Researcher: The target is a GAF domain-containing protein from Enterococcus, with this sequence: MAVNLMLKQRELQALLEQMKIKTQVDFIGIAQNVARPGEPKEIRWVVVSGNLGEDYQKICLRIGHGIAGLVWRTGRPMYEKNIQSQPRRLMDYPIARLEKLDEVIAYPLLINRQVKAVLLIGNRIGNSETSSRLLPFMEQLEQSIEYNGVEKWVAGR

The starting minibinder is: SFSKEELREAFEYAKENDPDFEENKEELRFILEFFLRLLEIFAGDEADEEDEELMEGFREIIAEL

Predicted complex (target, then binder):
């Protein structure tokens, strides 16, 4: 799949594997639009690491649906926790349901004010040490990259 | 595993061979900055030499973009 990233899918896969190993988070994934030009967006998890099986491949999201669809719609990062204890959230978040994720952060990759991908990091119940680092990571990312304008782009448009 | 050398090789190949390189530069910068920050926060004080080399590789390429 040509996803318009400079890293080929194999190289991106290897990078995600390395990141998961080094950070000890349970799951890392990248969601992208795979629809043909002119068709409604079809958001899928195209590269993942830490997956429990291959069922994540069955997830197909429209804008506004699921974690990636919500991030795609808003252009804003998303943080969710205690997902496994919330039946409505499990119904709304297929990736968290299928991969048993309890805490996630998800970030939009914005190019020319358009979402091009959603990057997600997630932890399962029992990974309290790396879970304590998710919110600080989100805060530091906003300080060190030009993510600070994401809310303004979405809200002021 | 993914190394500093593999990162550099992929970058140089793309720069010389990808007709969409200029259109993709912002995307690459964003991805590298995301993962650089991820390593800095999560590996932190326990970063080994390989981690530090990879982070330096990210920084070098980001600076070139």
């Amino acid at each position: 799949m040509a996803v318009n990233l400079m890293l080929k899918q194999r190289e991106l896969q290897a990078l995600l594997e390395q990141m998961k190993i080094k950070t000890q988070v349970d799951f890392i994934g990248i969601a992208q639009n795979v629809a043909r030009p002119g068709e409604p967006k079809e958001i899928r998890w195209v590269v993942v690491s830490g997956n429990l099986g291959e069922d994540y491949q069955k997830i197909c999201l429209r804008i506004g649906h699921g974690i990636a669809g919500l991030v795609w719609r808003t252009g804003r990062p998303m943080y969710e926790k205690n997902i496994q204890s919330q039946p409505r959230r499990l119904m709304d978040y297929p990736i968290a349901r299928l991969e048993k994720l309890d805490e996630v952060i998800a970030y939009p990759l914005l190019i020319n004010r358009q979402v091009k991908a959603v990057l997600l990091i997630g932890n399962r119940i029992g990974n309290s040490e790396t879970s304590s680092r998710l919110l600080p990571f989100m805060e530091q990312l906003e300080q060190s990259i030009e993510y600070n304008g994401v809310e303004k782009w979405v809200a002021g448009r | 595993s993914f190394s500093k050398e593999e990162l550099r090789e992929a970058f140089e190949y793309a720069k010389e061979n990808d007709p969409d390189f200029e259109e993709n530069k912002e995307e690459l910068r964003f991805i590298l900055e995301f993962f650089l920050r991820l390593l800095e926060i999560f590996a932190g004080d326990e970063a080994d030499e390989e981690d530090e080399e990879l982070m330096e590789g990210f920084r070098e390429i980001i600076a070139e973009l």

Modeller: All structures and changes in binding here are predictions, not measurements.

Researcher: The first trial is Phe58Tyr, in the binder's third helix, where the phenylalanine rests against target Leu15. How does it fare?

Modeller: It ranks lower than the starting design. The tyrosine only grazes Leu15, although binder Phe30 and Phe34 pick up contacts elsewhere. A hydroxyl may be a poor match for this nonpolar spot.

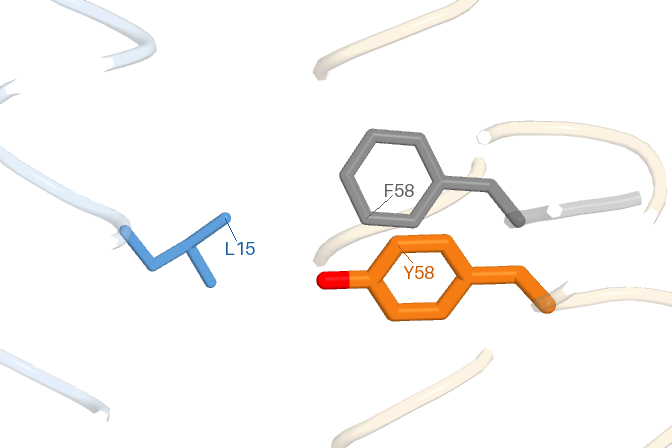
Phe58Tyr is shown beside target Leu15, with the old side chain gray, the new one orange and target residues blue. Dashes in these pictures mark polar contacts in a single prediction; the text follows the consensus of the predictions, so the two can differ.

Researcher: What about Phe34Asp, in the second helix? That ring sits among the target's Tyr107, Leu119, Ile121, Phe137 and Leu141.

Modeller: Predicted affinity falls. The binder shifts, and the aspartate touches only target Leu109. A short, charged side chain probably cannot fill that hydrophobic pocket, and would be costly to bury there.

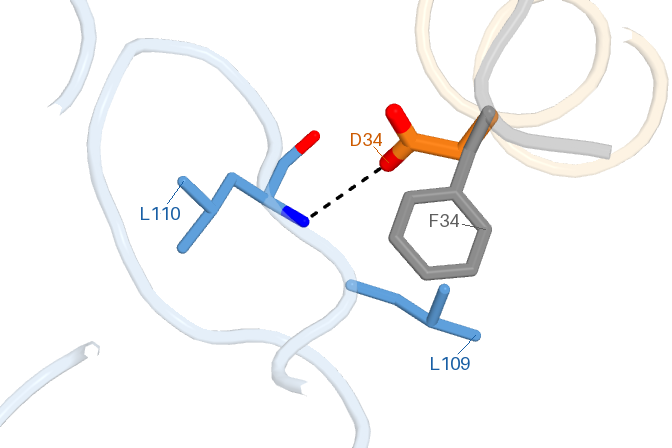
Phe34Asp is shown with target Leu109 and Leu110, the old binder overlaid on the new pose.

Researcher: Phe42Asn is farther along that helix. Phe42 contacts target Thr23, Val25, Thr130, Arg133 and Phe137, and has a backbone hydrogen bond with Arg133.

Modeller: The calculation disfavors it. The asparagine finds no lasting partner, the pose shifts, and binder Phe2, Leu38 and Asp51 lose interactions too. This suggests that the large ring anchors its end of the helix.

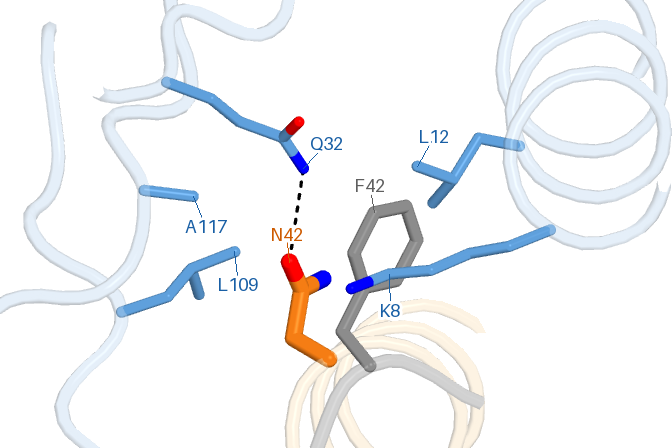
Phe42Asn is shown with target Lys8, Leu12, Gln32, Leu109 and Ala117, the old binder overlaid on the new pose.

Researcher: What happens with Phe11Trp+Phe30Glu? Phe11, in the first helix, touches target Met6, while Phe30, in the second, meets target Leu109 and Tyr147.

Modeller: The ranking hardly moves, so the starting design remains the running best. Trp11 keeps the Met6 contact, and Glu30 lies against target Ile111 instead. Both positions may be tolerant, or the mutations may offset each other.

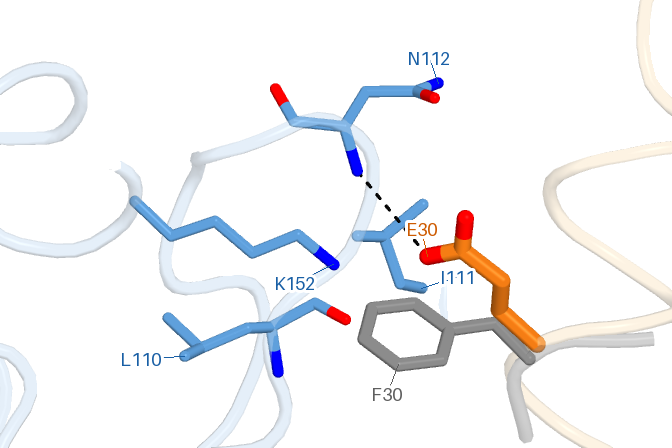
Phe30Glu is shown with target Leu110, Ile111, Asn112 and Lys152, the old binder overlaid on the new pose.

Researcher: And Phe2Thr+Phe35Val? Phe2, in the binder's opening loop, touches target Ala14 and Leu15 and has a backbone hydrogen bond with Gln18. Phe35, in the second helix, lies against target Leu15, Leu16 and Met19.

Modeller: Predicted affinity is about the same, and the pair is not kept. Neither new residue holds a steady contact, and the binder adopts a different pose. The contacts don't explain the level result, and it says little about whether the original pose can spare those rings.

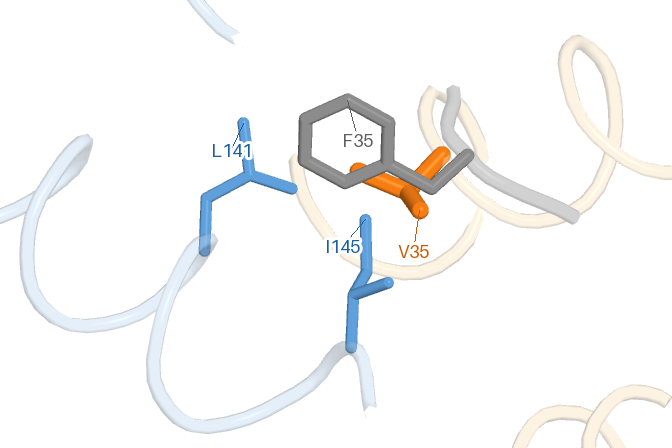
Phe35Val is shown with target Leu141 and Ile145, the old binder overlaid on the new pose.

Researcher: Glu33Thr changes a second-helix residue that has no consistent contact with the target. What does that do?

Modeller: It is computed to be roughly neutral and is left behind. The threonine just brushes target Asn148, as might be expected at the margin of the interface.

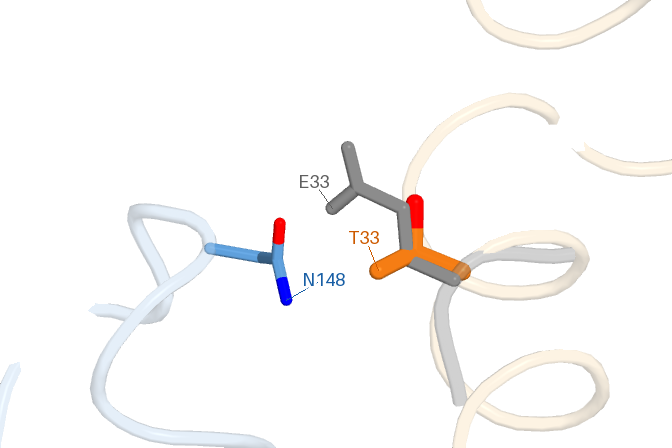
Glu33Thr is shown with target Asn148, the old binder overlaid on the new pose.

Researcher: How about Ile41Phe? The isoleucine, late in the second helix, touches target Phe137 and Gln140.

Modeller: Predicted affinity rises sharply, making this the running best. Phe41 keeps both partners, extends to target Arg133 and Pro136, and forms a backbone hydrogen bond with Arg133. The broad ring likely covers more of this target helix than isoleucine can. Farther away, binder Tyr13, Glu27 and Leu28 gain contacts with target Lys8, Lys116 and Leu7, respectively.

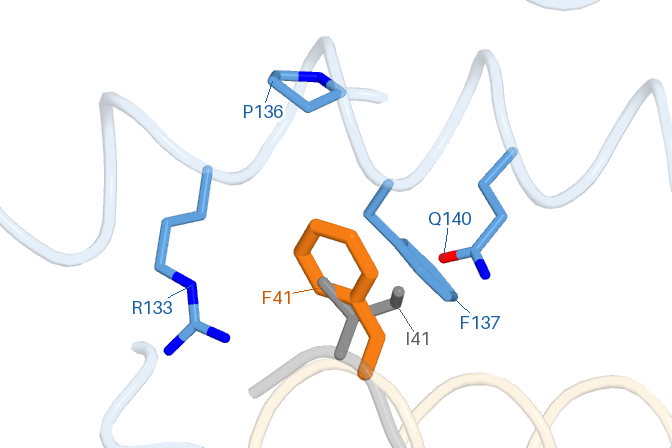
Ile41Phe is shown with target Arg133, Pro136, Phe137 and Gln140.

Researcher: On that design comes Phe30Asp+Arg37Ser. Phe30 now lies along target Tyr107, Pro108 and Leu109. Arg37, also in the second helix, touches target Leu141 and hydrogen-bonds to Ser144.

Modeller: The pair ranks lower. Asp30 makes a salt bridge with target Lys152, and Ser37 touches Phe137, but their old contacts disappear. The pose shifts, and the binder loosens its contact with target Glu11. The salt bridge apparently fails to make up for these losses, though neither mutation can be blamed alone.

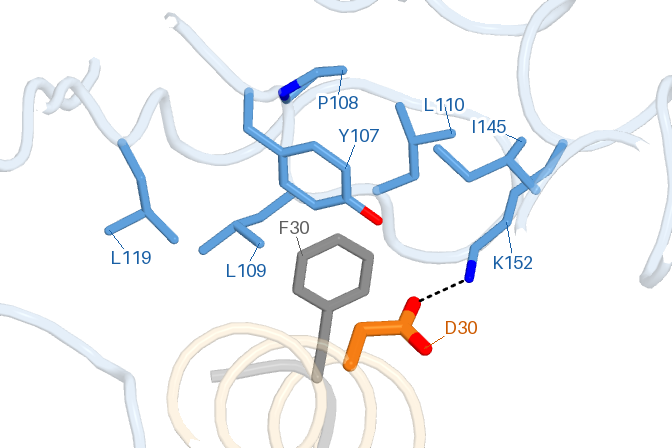
Phe30Asp is shown with target residues including Tyr107, Pro108, Leu109 and Lys152.

Researcher: What of Phe41Ile+Phe42Tyr? Both rings currently meet target Arg133 and Phe137. Phe41 also reaches Pro136 and Gln140, and Phe42 reaches Thr23, Val25 and Thr130.

Modeller: This is strongly disfavored by the calculation. Ile41 touches target Phe137, Gln140 and Leu141, Tyr42 retains only Thr23, and both backbone hydrogen bonds with Arg133 vanish. Undoing the earlier gain at position 41 could account for much of the drop, so the hydroxyl's own effect is uncertain.

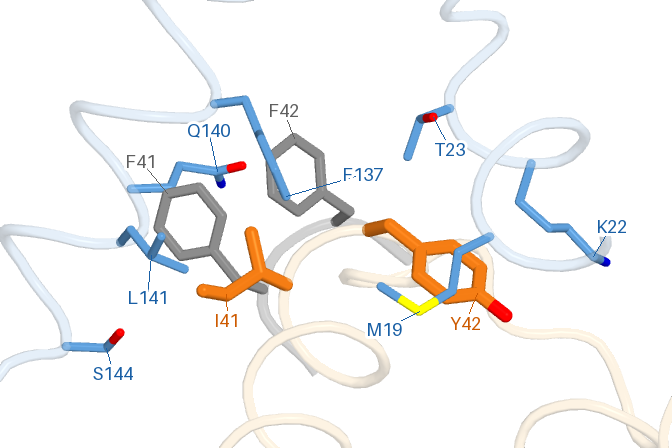
Phe41Ile+Phe42Tyr is shown with target residues including Thr23, Phe137, Gln140 and Leu141, the old binder overlaid on the new pose.

Researcher: Arg37Pro replaces the arginine that touches target Leu141 and hydrogen-bonds to Ser144. How does it compare?

Modeller: It is computed to be unfavorable. Proline still meets Leu141 but loses the hydrogen bond, while binder Glu27 and Ile31 let go of target Lys116 and Leu119. Proline also lacks the backbone NH that holds a helix together, so it may distort this one.

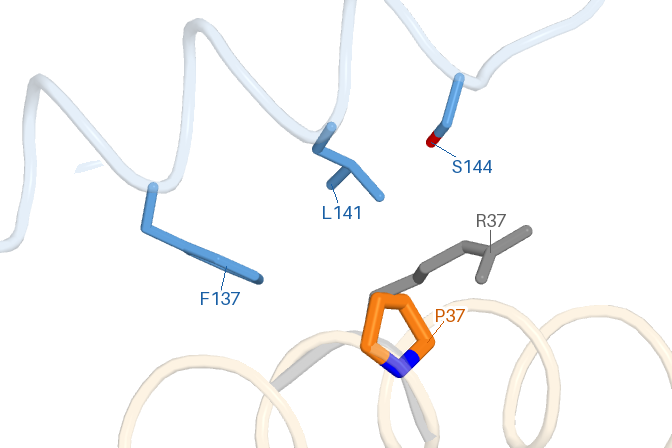
Arg37Pro is shown with target Phe137, Leu141 and Ser144.

Researcher: Take Asn17Glu+Ile31Leu. Asn17, in the first helix, has no steady partner on the target. Ile31, in the second, contacts target Leu5, Leu109 and Leu119.

Modeller: The calculation favors the pair, which becomes the running best. Glu17 also makes no lasting contact, Leu31 keeps only Leu119, and binder Ala14 loses target Met6, so the contacts don't account for the gain. Both new residues generally suit helices better than the old ones and might steady the fold, but their contributions cannot be separated.

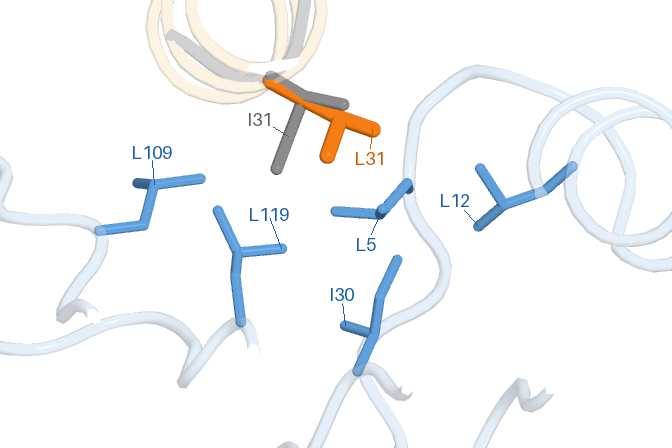
Ile31Leu is shown with target Leu5, Leu12, Ile30, Leu109 and Leu119.

Researcher: Glu33Lys reverses a charge. In the running best, the glutamate rests against target Trp153.

Modeller: The design ranks about level, and Glu33 stays. The lysine touches target Tyr147 instead, and binder Phe30 gains Tyr107. Together with the threonine result, this suggests that charge matters little here.

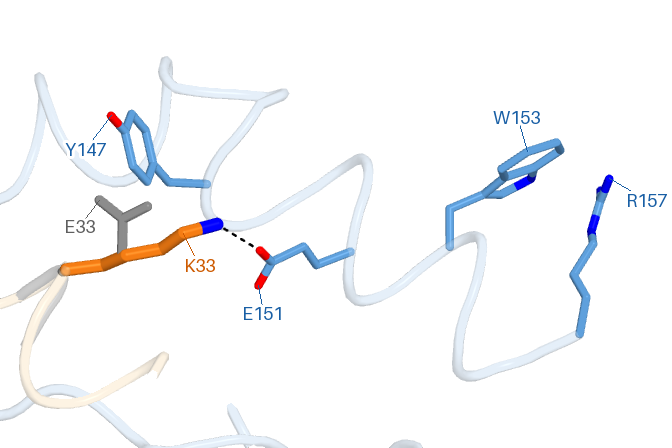
Glu33Lys is shown with target Tyr147, Glu151, Trp153 and Arg157.

Researcher: And the same kind of reversal with Glu27Arg? That glutamate, early in the second helix, contacts target Leu109, Ile111 and Lys116.

Modeller: Predicted affinity drops. The binder takes a different pose, with the arginine only skimming target Lys22, Thr23, Thr130 and Arg133. Repulsion from Lys116 may make the original placement less comfortable.

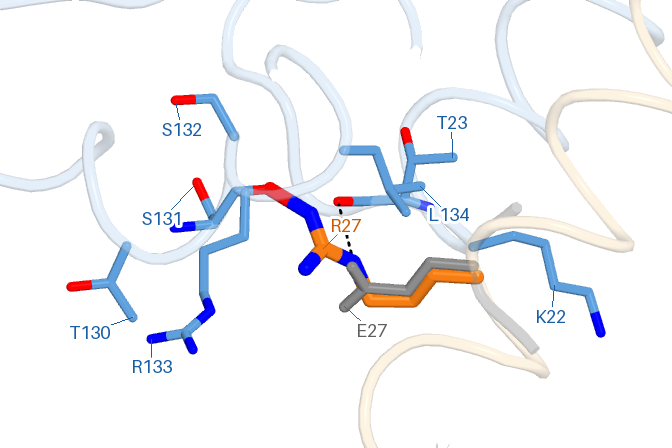
Glu27Arg is shown with target residues including Lys22, Thr23, Thr130 and Arg133, the old binder overlaid on the new pose.

Researcher: What does Leu31Asn do? The leucine sits against target Leu119.

Modeller: It ranks far lower. The asparagine touches target Leu109 and hydrogen-bonds to the backbone of Leu110, but leaves Leu119. The pose shifts, trading contacts with target Lys8, Glu11 and Gln18 for others with Met6 and Leu7. The site seems to need a nonpolar side chain, such as isoleucine or leucine, more than a hydrogen bond.

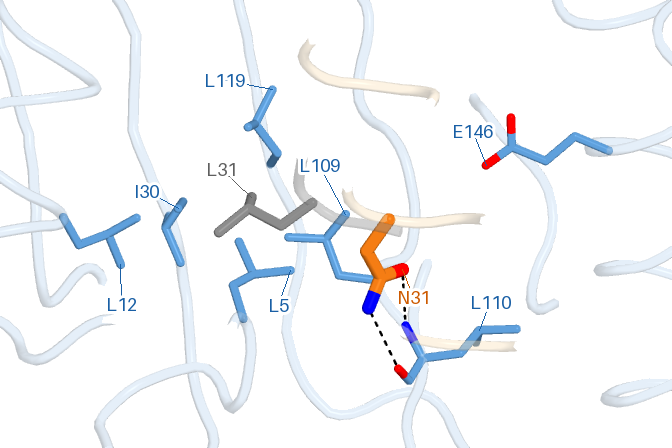
Leu31Asn is shown with target residues including Leu109, Leu110 and Leu119.

Researcher: How does Phe35Leu fare, where the ring contacts target Leu15, Leu16 and Met19?

Modeller: Predicted affinity rises, and this is now the running best. Leucine keeps the same partners, while binder Leu31 gains target Ile30 and binder Asp20 gains target Asn4. It may let the helix settle more closely while still reaching a patch that the shorter valine, in its paired trial, does not hold.

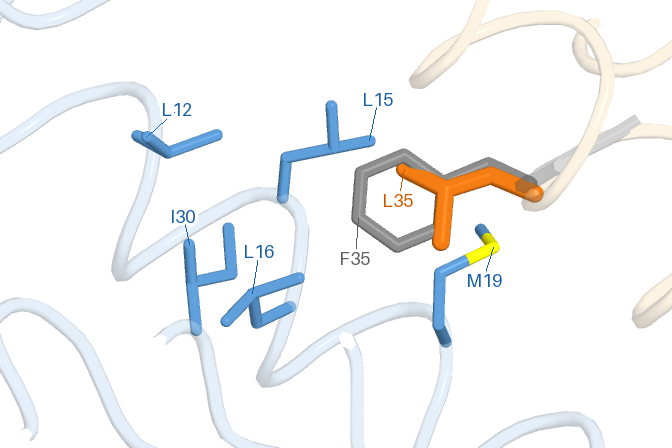
Phe35Leu is shown with target Leu12, Leu15, Leu16, Met19 and Ile30.

Researcher: A helical turn away is Leu39Val. That leucine touches target Met19 and Lys22.

Modeller: The calculation disfavors it, so Leu39 stays. Valine keeps Met19 but loses Lys22, and contacts around target Asn4 and Met6 rearrange. It is probably too short, and its branching next to the backbone is less suited to a helix.

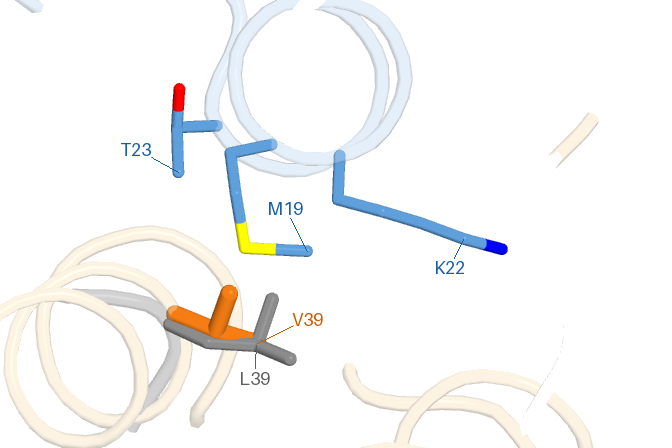
Leu39Val is shown with target Met19, Lys22 and Thr23.

Researcher: Which design is best overall?

Modeller: The one carrying Asn17Glu+Ile31Leu+Phe35Leu+Ile41Phe. It ranks far above the start, and its interface is predicted with confidence. Its sequence is: SFSKEELREAFEYAKEEDPDFEENKEELRFLLEFLLRLLEFFAGDEADEEDEELMEGFREIIAEL

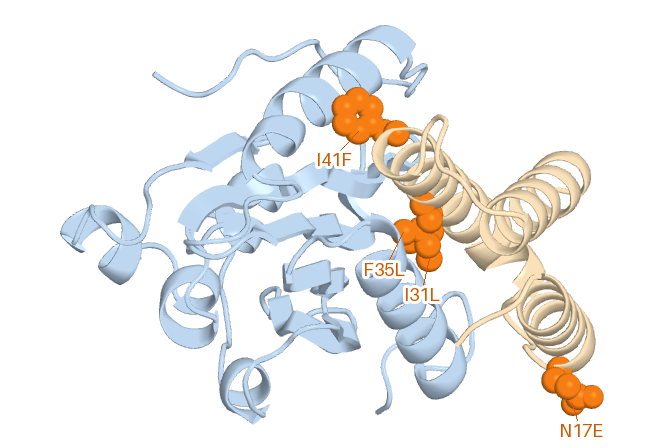
The final complex is shown with the target pale blue, the binder pale orange and the side chains that differ from the start as orange spheres.

Researcher: What does this target want from a binder?

Modeller: The predictions favor a hydrophobic face on the binder's second helix, with side chains sized to each site. Phenylalanine suits position 34, in the pocket lined by target Tyr107, Leu119, Ile121, Phe137 and Leu141, and positions 41 and 42, around target Arg133 and Phe137. Leucine suits position 35, against target Leu15, Leu16 and Met19, and position 39, beside Met19 and Lys22. Position 31 does best nonpolar, facing target Leu119, and position 58 prefers phenylalanine to tyrosine against target Leu15.

Around that face, the calculation favors keeping binder Glu27 near target Lys116, and Arg37 with its hydrogen bond to target Ser144. Binder Asp48, Glu50 and Asp51 form modelled salt bridges with target Lys22, though no trial tests them, and position 33 appears tolerant. The changes predicted to weaken binding are the ones to avoid: small polar or charged residues at 31, 34 or 42, arginine at 27, proline at 37, and shortening 39 to valine.